# Editing a minibinder against a C_GCAxxG_C_C family protein

Our target was a C_GCAxxG_C_C family protein from Desulfuromonadales.

Target sequence: MPTKKALSAYRSGKQNCAQSLYSGFQELLQLPGEIIESARKLGGGKAEEGRCGALHAALDLSQREETKEQLRSSFERRAGSQQCREIRNRKLLNCTECVELAAQVLSRNEHSHDEEE

Starting binder sequence: MDEVEKLLEEFFKERPIPIEFKFKMQRLFEFEDDIEQLIKAAKTGSEEEFKELVKYILKFNGGTPPKSPEDLDEFVKDVLEFTRIVAKKLSQ

Predicted starting complex, target first:
Amino acid sequence: MPTKKALSAYRSGKQNCAQSLYSGFQELLQLPGEIIESARKLGGGKAEEGRCGALHAALDLSQREETKEQLRSSFERRAGSQQCREIRNRKLLNCTECVELAAQVLSRNEHSHDEEE
Amino acid sequence: MDEVEKLLEEFFKERPIPIEFKFKMQRLFEFEDDIEQLIKAAKTGSEEEFKELVKYILKFNGGTPPKSPEDLDEFVKDVLEFTRIVAKKLSQ
Repeated sequence: MPTKKALSAYRSGKQNCAQSLYSGFQELLQLPGEIIESARKLGGGKAEEGRCGALHAALDLSQREETKEQLRSSFERRAGSQQCREIRNRKLLNCTECVELAAQVLSRNEHSHDEEE
Repeated sequence: MDEVEKLLEEFFKERPIPIEFKFKMQRLFEFEDDIEQLIKAAKTGSEEEFKELVKYILKFNGGTPPKSPEDLDEFVKDVLEFTRIVAKKLSQ
């Protein structure tokens, strides 16, 4: 259910894309309560190297290099870039779809037993 | 980016803005490319063109414009006022 929780958090309008990713996986990974508020600063393409905040959060939460490679390649293939400004210029995916992509790749590669989609 | 976020927080402190509008404005002013478009539209576009751009950007960013025409017009007035503040600050 992490992907559905992340999308619900994002659609609420109260959390940016990075916060939404952490919210979606908070219960599953037993994340510290402050991680979501700390992720506020990662929105708007302010993550390292201008990265999409949802992608950044998913990379941060991933435990395997194979998952990290799948996250990066999926964004290159589906969103056209890993960088927020370029994703937005290309308009292949909107912000909600980027949240969904990041959460799906993370859950399917590392938590498929806990995700029932 | 951080400067616009700080300006937005001060804007919220100085005005009685509904909580729902605050969330929508945070989503609307999250990205530098959107801010650039809003500034341009505020300077050169009609009020209707500005309103349509606001709706478009908000939806693209995963937000929802106010549903009633009255709430939308009130929201757009707040957005326009803040856009002008940002434009003035960045021109210094």

Every structure here, and the effect of every edit, came from computer prediction rather than measurement.

## G62Y

We begin with G62Y, and what it gave was no shift in predicted binding. The binder's G62 sat in a loop and only grazed target Y10 and T96, whereas the tyrosine rested against target G13. Next door, binder N61 traded its backbone hydrogen bond to target Y10 for one to T96. Contacts were rearranged with no evident profit, and the starting design remained the running best.

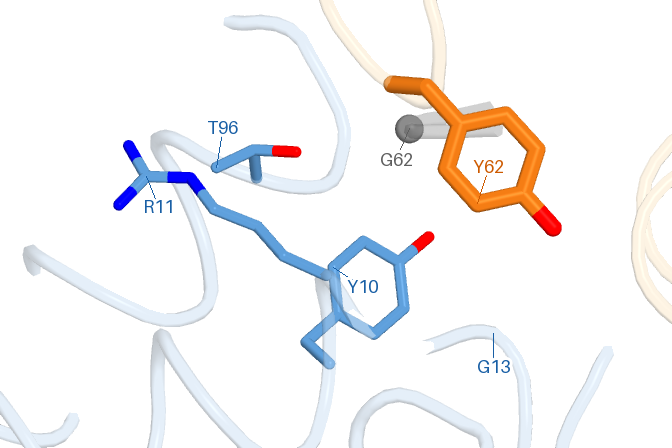
G62Y beside target Y10, R11, G13 and T96, with the old side chain gray, the new one orange and the target's residues blue. Each close-up shows one of several predicted models, with close polar atoms joined by dashes; only those that persist from model to model count as bonds in the text.

## D34V

For D34V, the affinity prediction came back flat. D34, in the binder's third helix, had formed a salt bridge with target R88, which the uncharged valine merely brushed. You might expect that to cost something, but binder D33 also paired with R88 in the starting design, which may have made D34 dispensable. The edit was set aside.

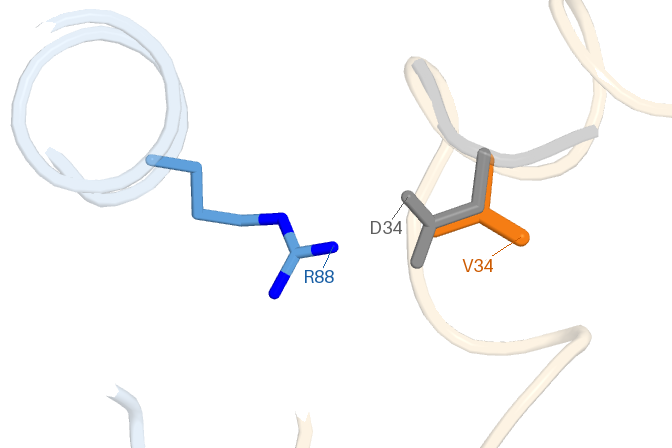
D34V, shown with target R88.

## I57N

The outcome of I57N was no real change in predicted binding. This position lay in the binder's fourth helix, and neither the hydrophobic isoleucine nor the polar asparagine held a lasting contact with the target. The running best stayed as it was.

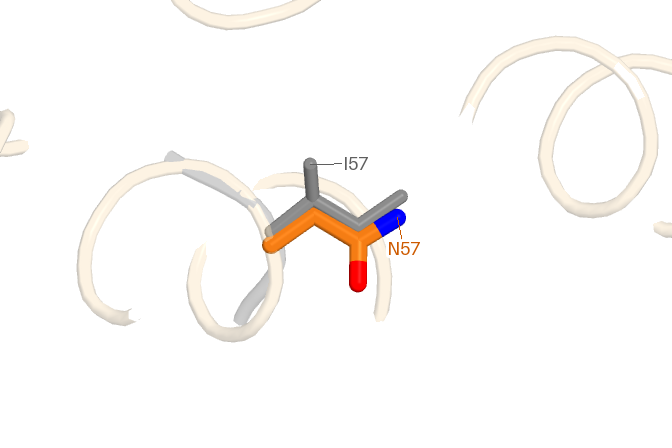
The I57N site, with no target residue near enough to draw.

## M1Q

When the binder carried M1Q, its predicted affinity held steady. M1, at the start of the chain, lay against target K46, and glutamine did the same, perhaps because it too is long and flexible. Elsewhere, binder E32 lost its salt bridge to target R85 without an apparent net penalty. We stayed with methionine.

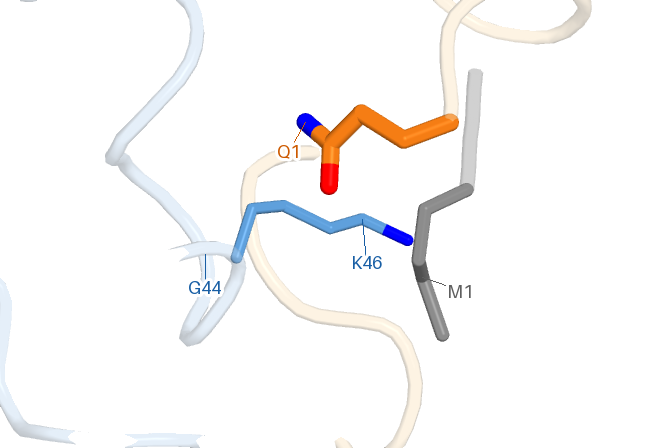
M1Q, shown with target G44 and K46.

## E30T

Introducing E30T brought no appreciable shift in modelled binding. From the binder's second helix, E30 had lain across target G43 and G44 and hydrogen-bonded to the G44 backbone. Glycines leave their backbone accessible to a long polar side chain, but the shorter threonine only skimmed G44. Those contacts were apparently expendable here, and the edit was not carried forward.

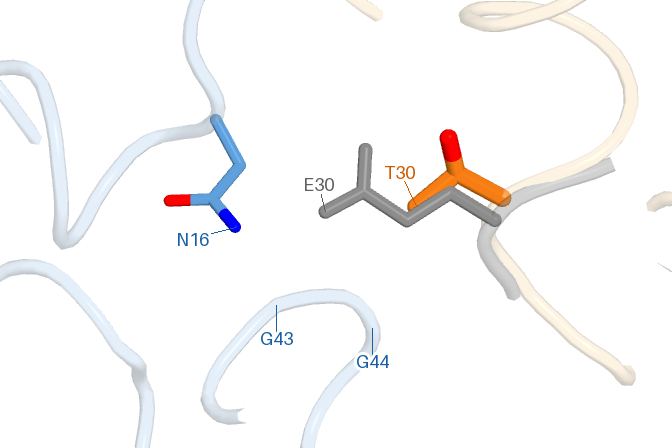
E30T, shown with target N16, G43 and G44.

## M1I/F31M

For M1I/F31M, the affinity prediction came back lower. M1 had leaned on target K46, while F31, in a binder loop, had nestled among target G44, C84, R88 and C95. The variant could not be placed reliably on the target, so there were no new contacts to read. A flexible methionine may have filled that site less well than a flat ring, but this pair could not tell us which edit was responsible. Both were dropped.

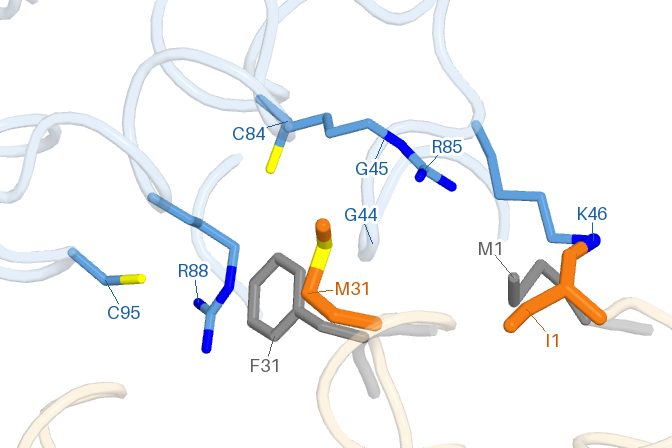
F31M and M1I, shown with target G44, G45, K46, C84, R85, R88 and C95.

## Q26Y/R27H/F31Y

The outcome of Q26Y/R27H/F31Y was a loss of predicted binding. In the binder's second helix, Q26 had only grazed target R40, but R27 had hydrogen-bonded to the backbone of target Y10 and Q15 and lain against Y10 and G13. Histidine lacks arginine's reach, and tyrosine at 31 added a hydroxyl to the ring that had sat by the target's cysteines. Either might have hurt, as might the bulkier residue at 26. The variant's placement was too uncertain to say, and we kept the starting design.

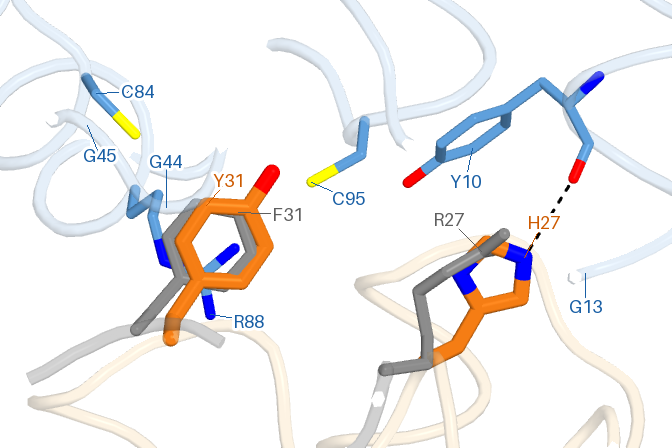
F31Y and R27H, shown with target Y10, G13, G44, G45, C84, R88 and C95.

## F23L

When the binder carried F23L, its predicted affinity rose. Both phenylalanine and leucine, in the second helix, rested against target K14. A lysine has a hydrocarbon stem beneath its charged tip, and the smaller leucine may have fitted that stem more comfortably. Binder Y56 also gained a contact with target K91, so the benefit could have been partly indirect. This variant became the running best.

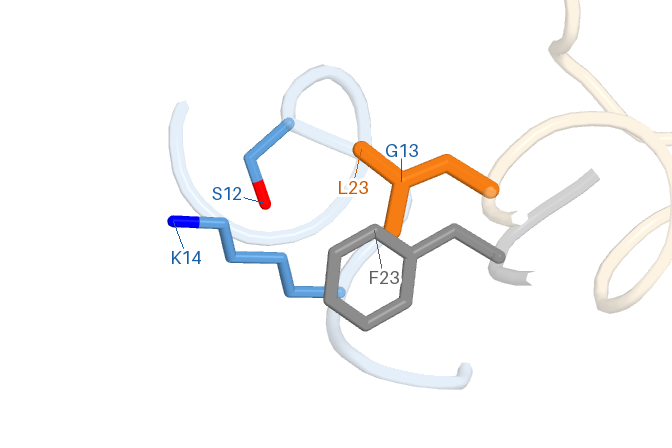
F23L, shown with target S12, G13 and K14.

## L23M/F31Y/F60D

Introducing L23M/F31Y/F60D brought a decline in predicted binding. Binder L23 had met target K14, and F31 had occupied its site by C84 and C95. F60, in the fourth helix, had spread against target R88, K91 and N94, with a hydrogen bond between its backbone and that of C95.

Aspartate might seem a natural partner for those basic residues, but it offers little of a ring's broad surface. That was only one possible explanation, since the edits came together and no dependable arrangement of the complex emerged. None was kept.

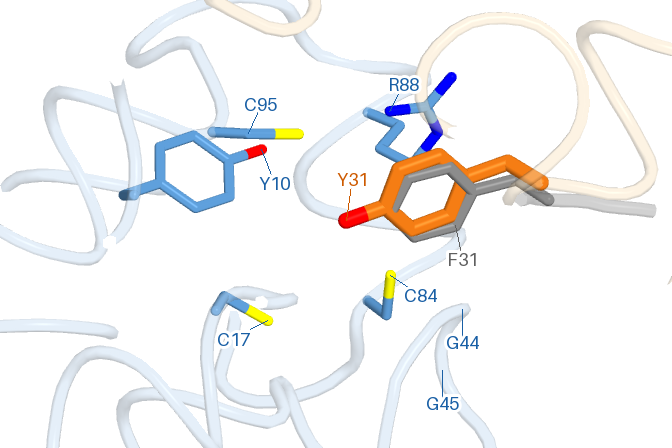
F31Y, shown with target Y10, C17, G44, G45, C84, R88 and C95.

## R27N

For R27N, the affinity prediction came back far lower. Here we had the binder's arginine changed on its own. It had reached the backbone of target Y10 and Q15 while lying along Y10 and G13, and without it the binder had no trustworthy placement. Asparagine can donate hydrogen bonds too, so the likely lesson was that this site needed arginine's length and its broad, charged tip. R27 stayed.

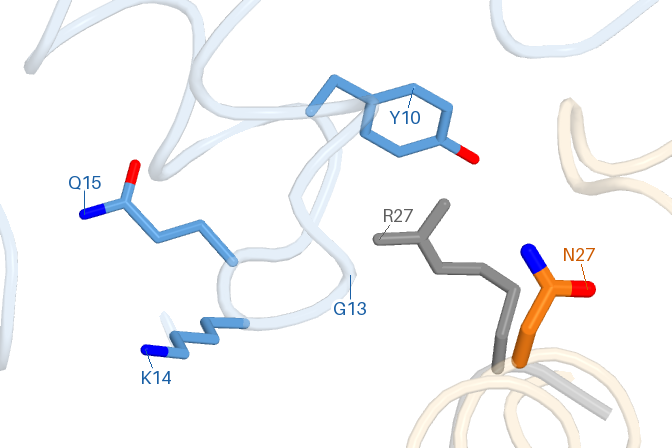
R27N, shown with target Y10, G13, K14 and Q15.

## R27M/D34L/F60V

The outcome of R27M/D34L/F60V was a large loss of predicted binding. Methionine kept much of R27's length but could not donate its hydrogen bonds to the target backbone. Leucine removed the charge that had paired D34 with target R88, and valine shrank the side chain that had met R88, K91 and N94.

Again the complex was too uncertain to inspect. Given the previous variant, losing R27 was a plausible cause, though the other edits could have contributed. We kept the F23L design.

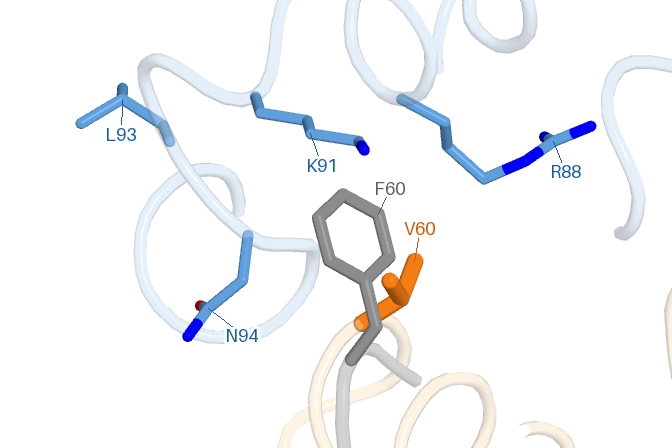
F60V, shown with target R88, K91, L93 and N94.

## I19E/F82M

When the binder carried I19E/F82M, its predicted affinity rose. Position 19 lay in the binder's second helix and position 82 in its fifth, and neither made a persistent target contact before or after. The contacts therefore did not explain the gain. Added negative charge or altered packing within the binder might have mattered, but neither edit was tested alone. Both joined F23L in the running best.

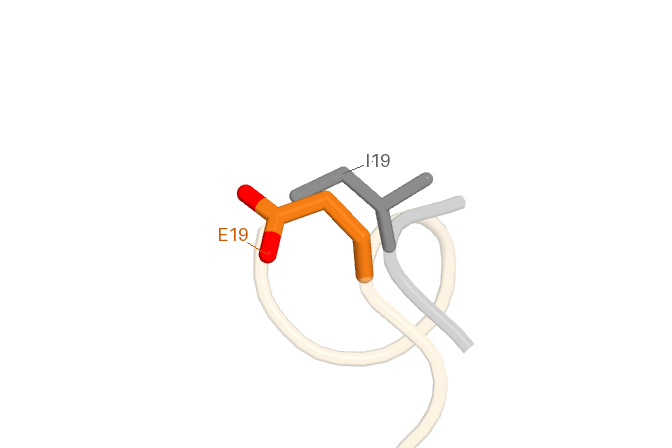
The I19E site, with no target residue near enough to draw.

## K13R/K43E/L53A

Introducing K13R/K43E/L53A brought no shift in expected binding. These edits, in the binder's first, third and fourth helices, kept one positive charge, reversed another and trimmed a hydrophobic side chain. None of the old or new residues held a contact with the target, which fitted the quiet result. The running best was unchanged.

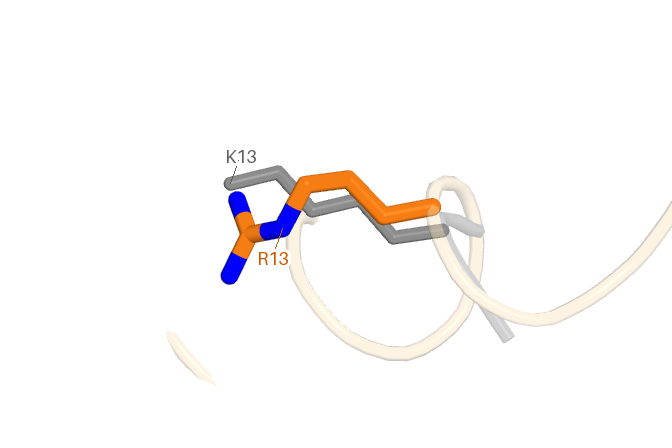
The K13R site, with no target residue near enough to draw.

## D34V/G45K/I57N

For D34V/G45K/I57N, the affinity prediction came back far higher. As before, valine at 34 gave up the salt bridge and only brushed target R88. Binder positions 45, in a loop, and 57, in the fourth helix, stayed out of steady contact. Elsewhere, binder E30 settled against target G43 and binder D33 against R88, recovering contacts seen in the starting design.

Recall that D34V and I57N had each been neutral alone. It is tempting to credit G45K, but it was never isolated, and the rest of the binder had changed since those tests. The edits may have subtly adjusted how the binder presented its helices. All three entered the running best.

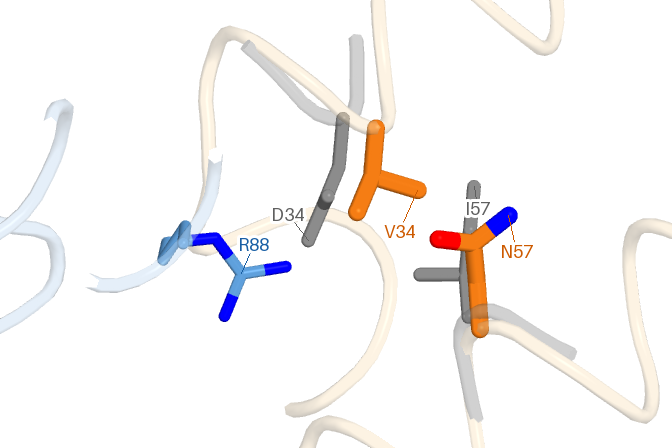
D34V and I57N, shown with target R88.

## M1I

The outcome of M1I, this time alone, was a loss of predicted binding. The binder's methionine had rested on target K46, while isoleucine made no lasting contact. Since glutamine had earlier preserved that contact, a long side chain unbranched near the backbone seemed to matter more than hydrophobicity. It also meant that we could not pin the earlier M1I/F31M decline on F31M. Methionine was retained.

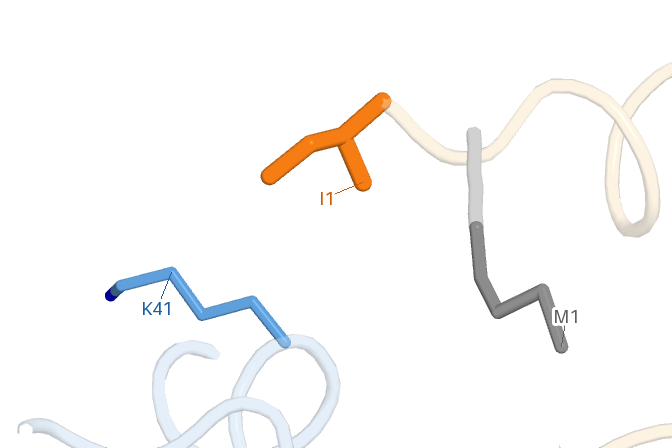
M1I with target K41, the old binder laid onto the new pose.

## L23K

When the binder carried L23K, its predicted affinity fell. Lysine still lay against target K14, as leucine had, so the contact survived. But it brought a positive charge beside another positive charge, and repulsion was a reasonable explanation. We kept leucine.

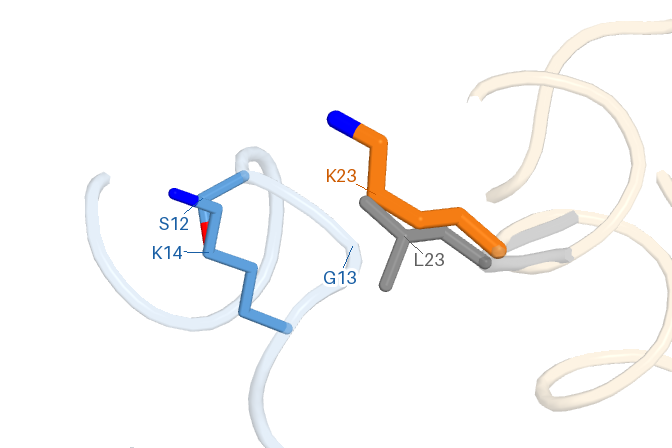
L23K, shown with target S12, G13 and K14.

## The best design

The overall best carried I19E/F23L/D34V/G45K/I57N/F82M. Its predicted binding was far better than that of the starting design, and its interface was modelled with confidence.

Final binder sequence: MDEVEKLLEEFFKERPIPEEFKLKMQRLFEFEDVIEQLIKAAKTKSEEEFKELVKYNLKFNGGTPPKSPEDLDEFVKDVLEMTRIVAKKLSQ

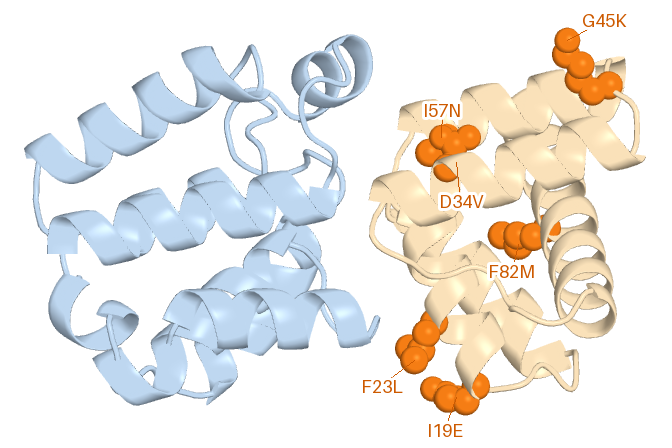
The final complex, with the target pale blue, the binder pale orange and the side chains that differ from the start as orange spheres.

## What this target wants

So, what did the predictions favor? Most clearly, they favored arginine at binder position 27, reaching the backbone of target Y10 and Q15. At 23 they preferred leucine against target K14, over either phenylalanine or lysine. At 1, a long, flexible side chain suited target K46.

The best design also kept F31 among target G44, C84, R88 and C95, and F60 against R88, K91, L93 and N94. Every variant replacing either ring had lower predicted binding, although neither was changed alone. Beside F60, binder N61 hydrogen-bonded to target Y10 and R88.

Acidic binder residues met the target's arginines, with E32 and E36 pairing with R85, and D33 with R88. Not every polar contact was needed: D34's salt bridge and E30's hydrogen bond could each go with little predicted effect. Positions away from the interface deserved attention too, since they featured in two of the gains, for reasons left unresolved.

The predictions thus favored keeping R27 and, more tentatively, both phenylalanines, while avoiding isoleucine at the start of the chain and a positive charge facing target K14.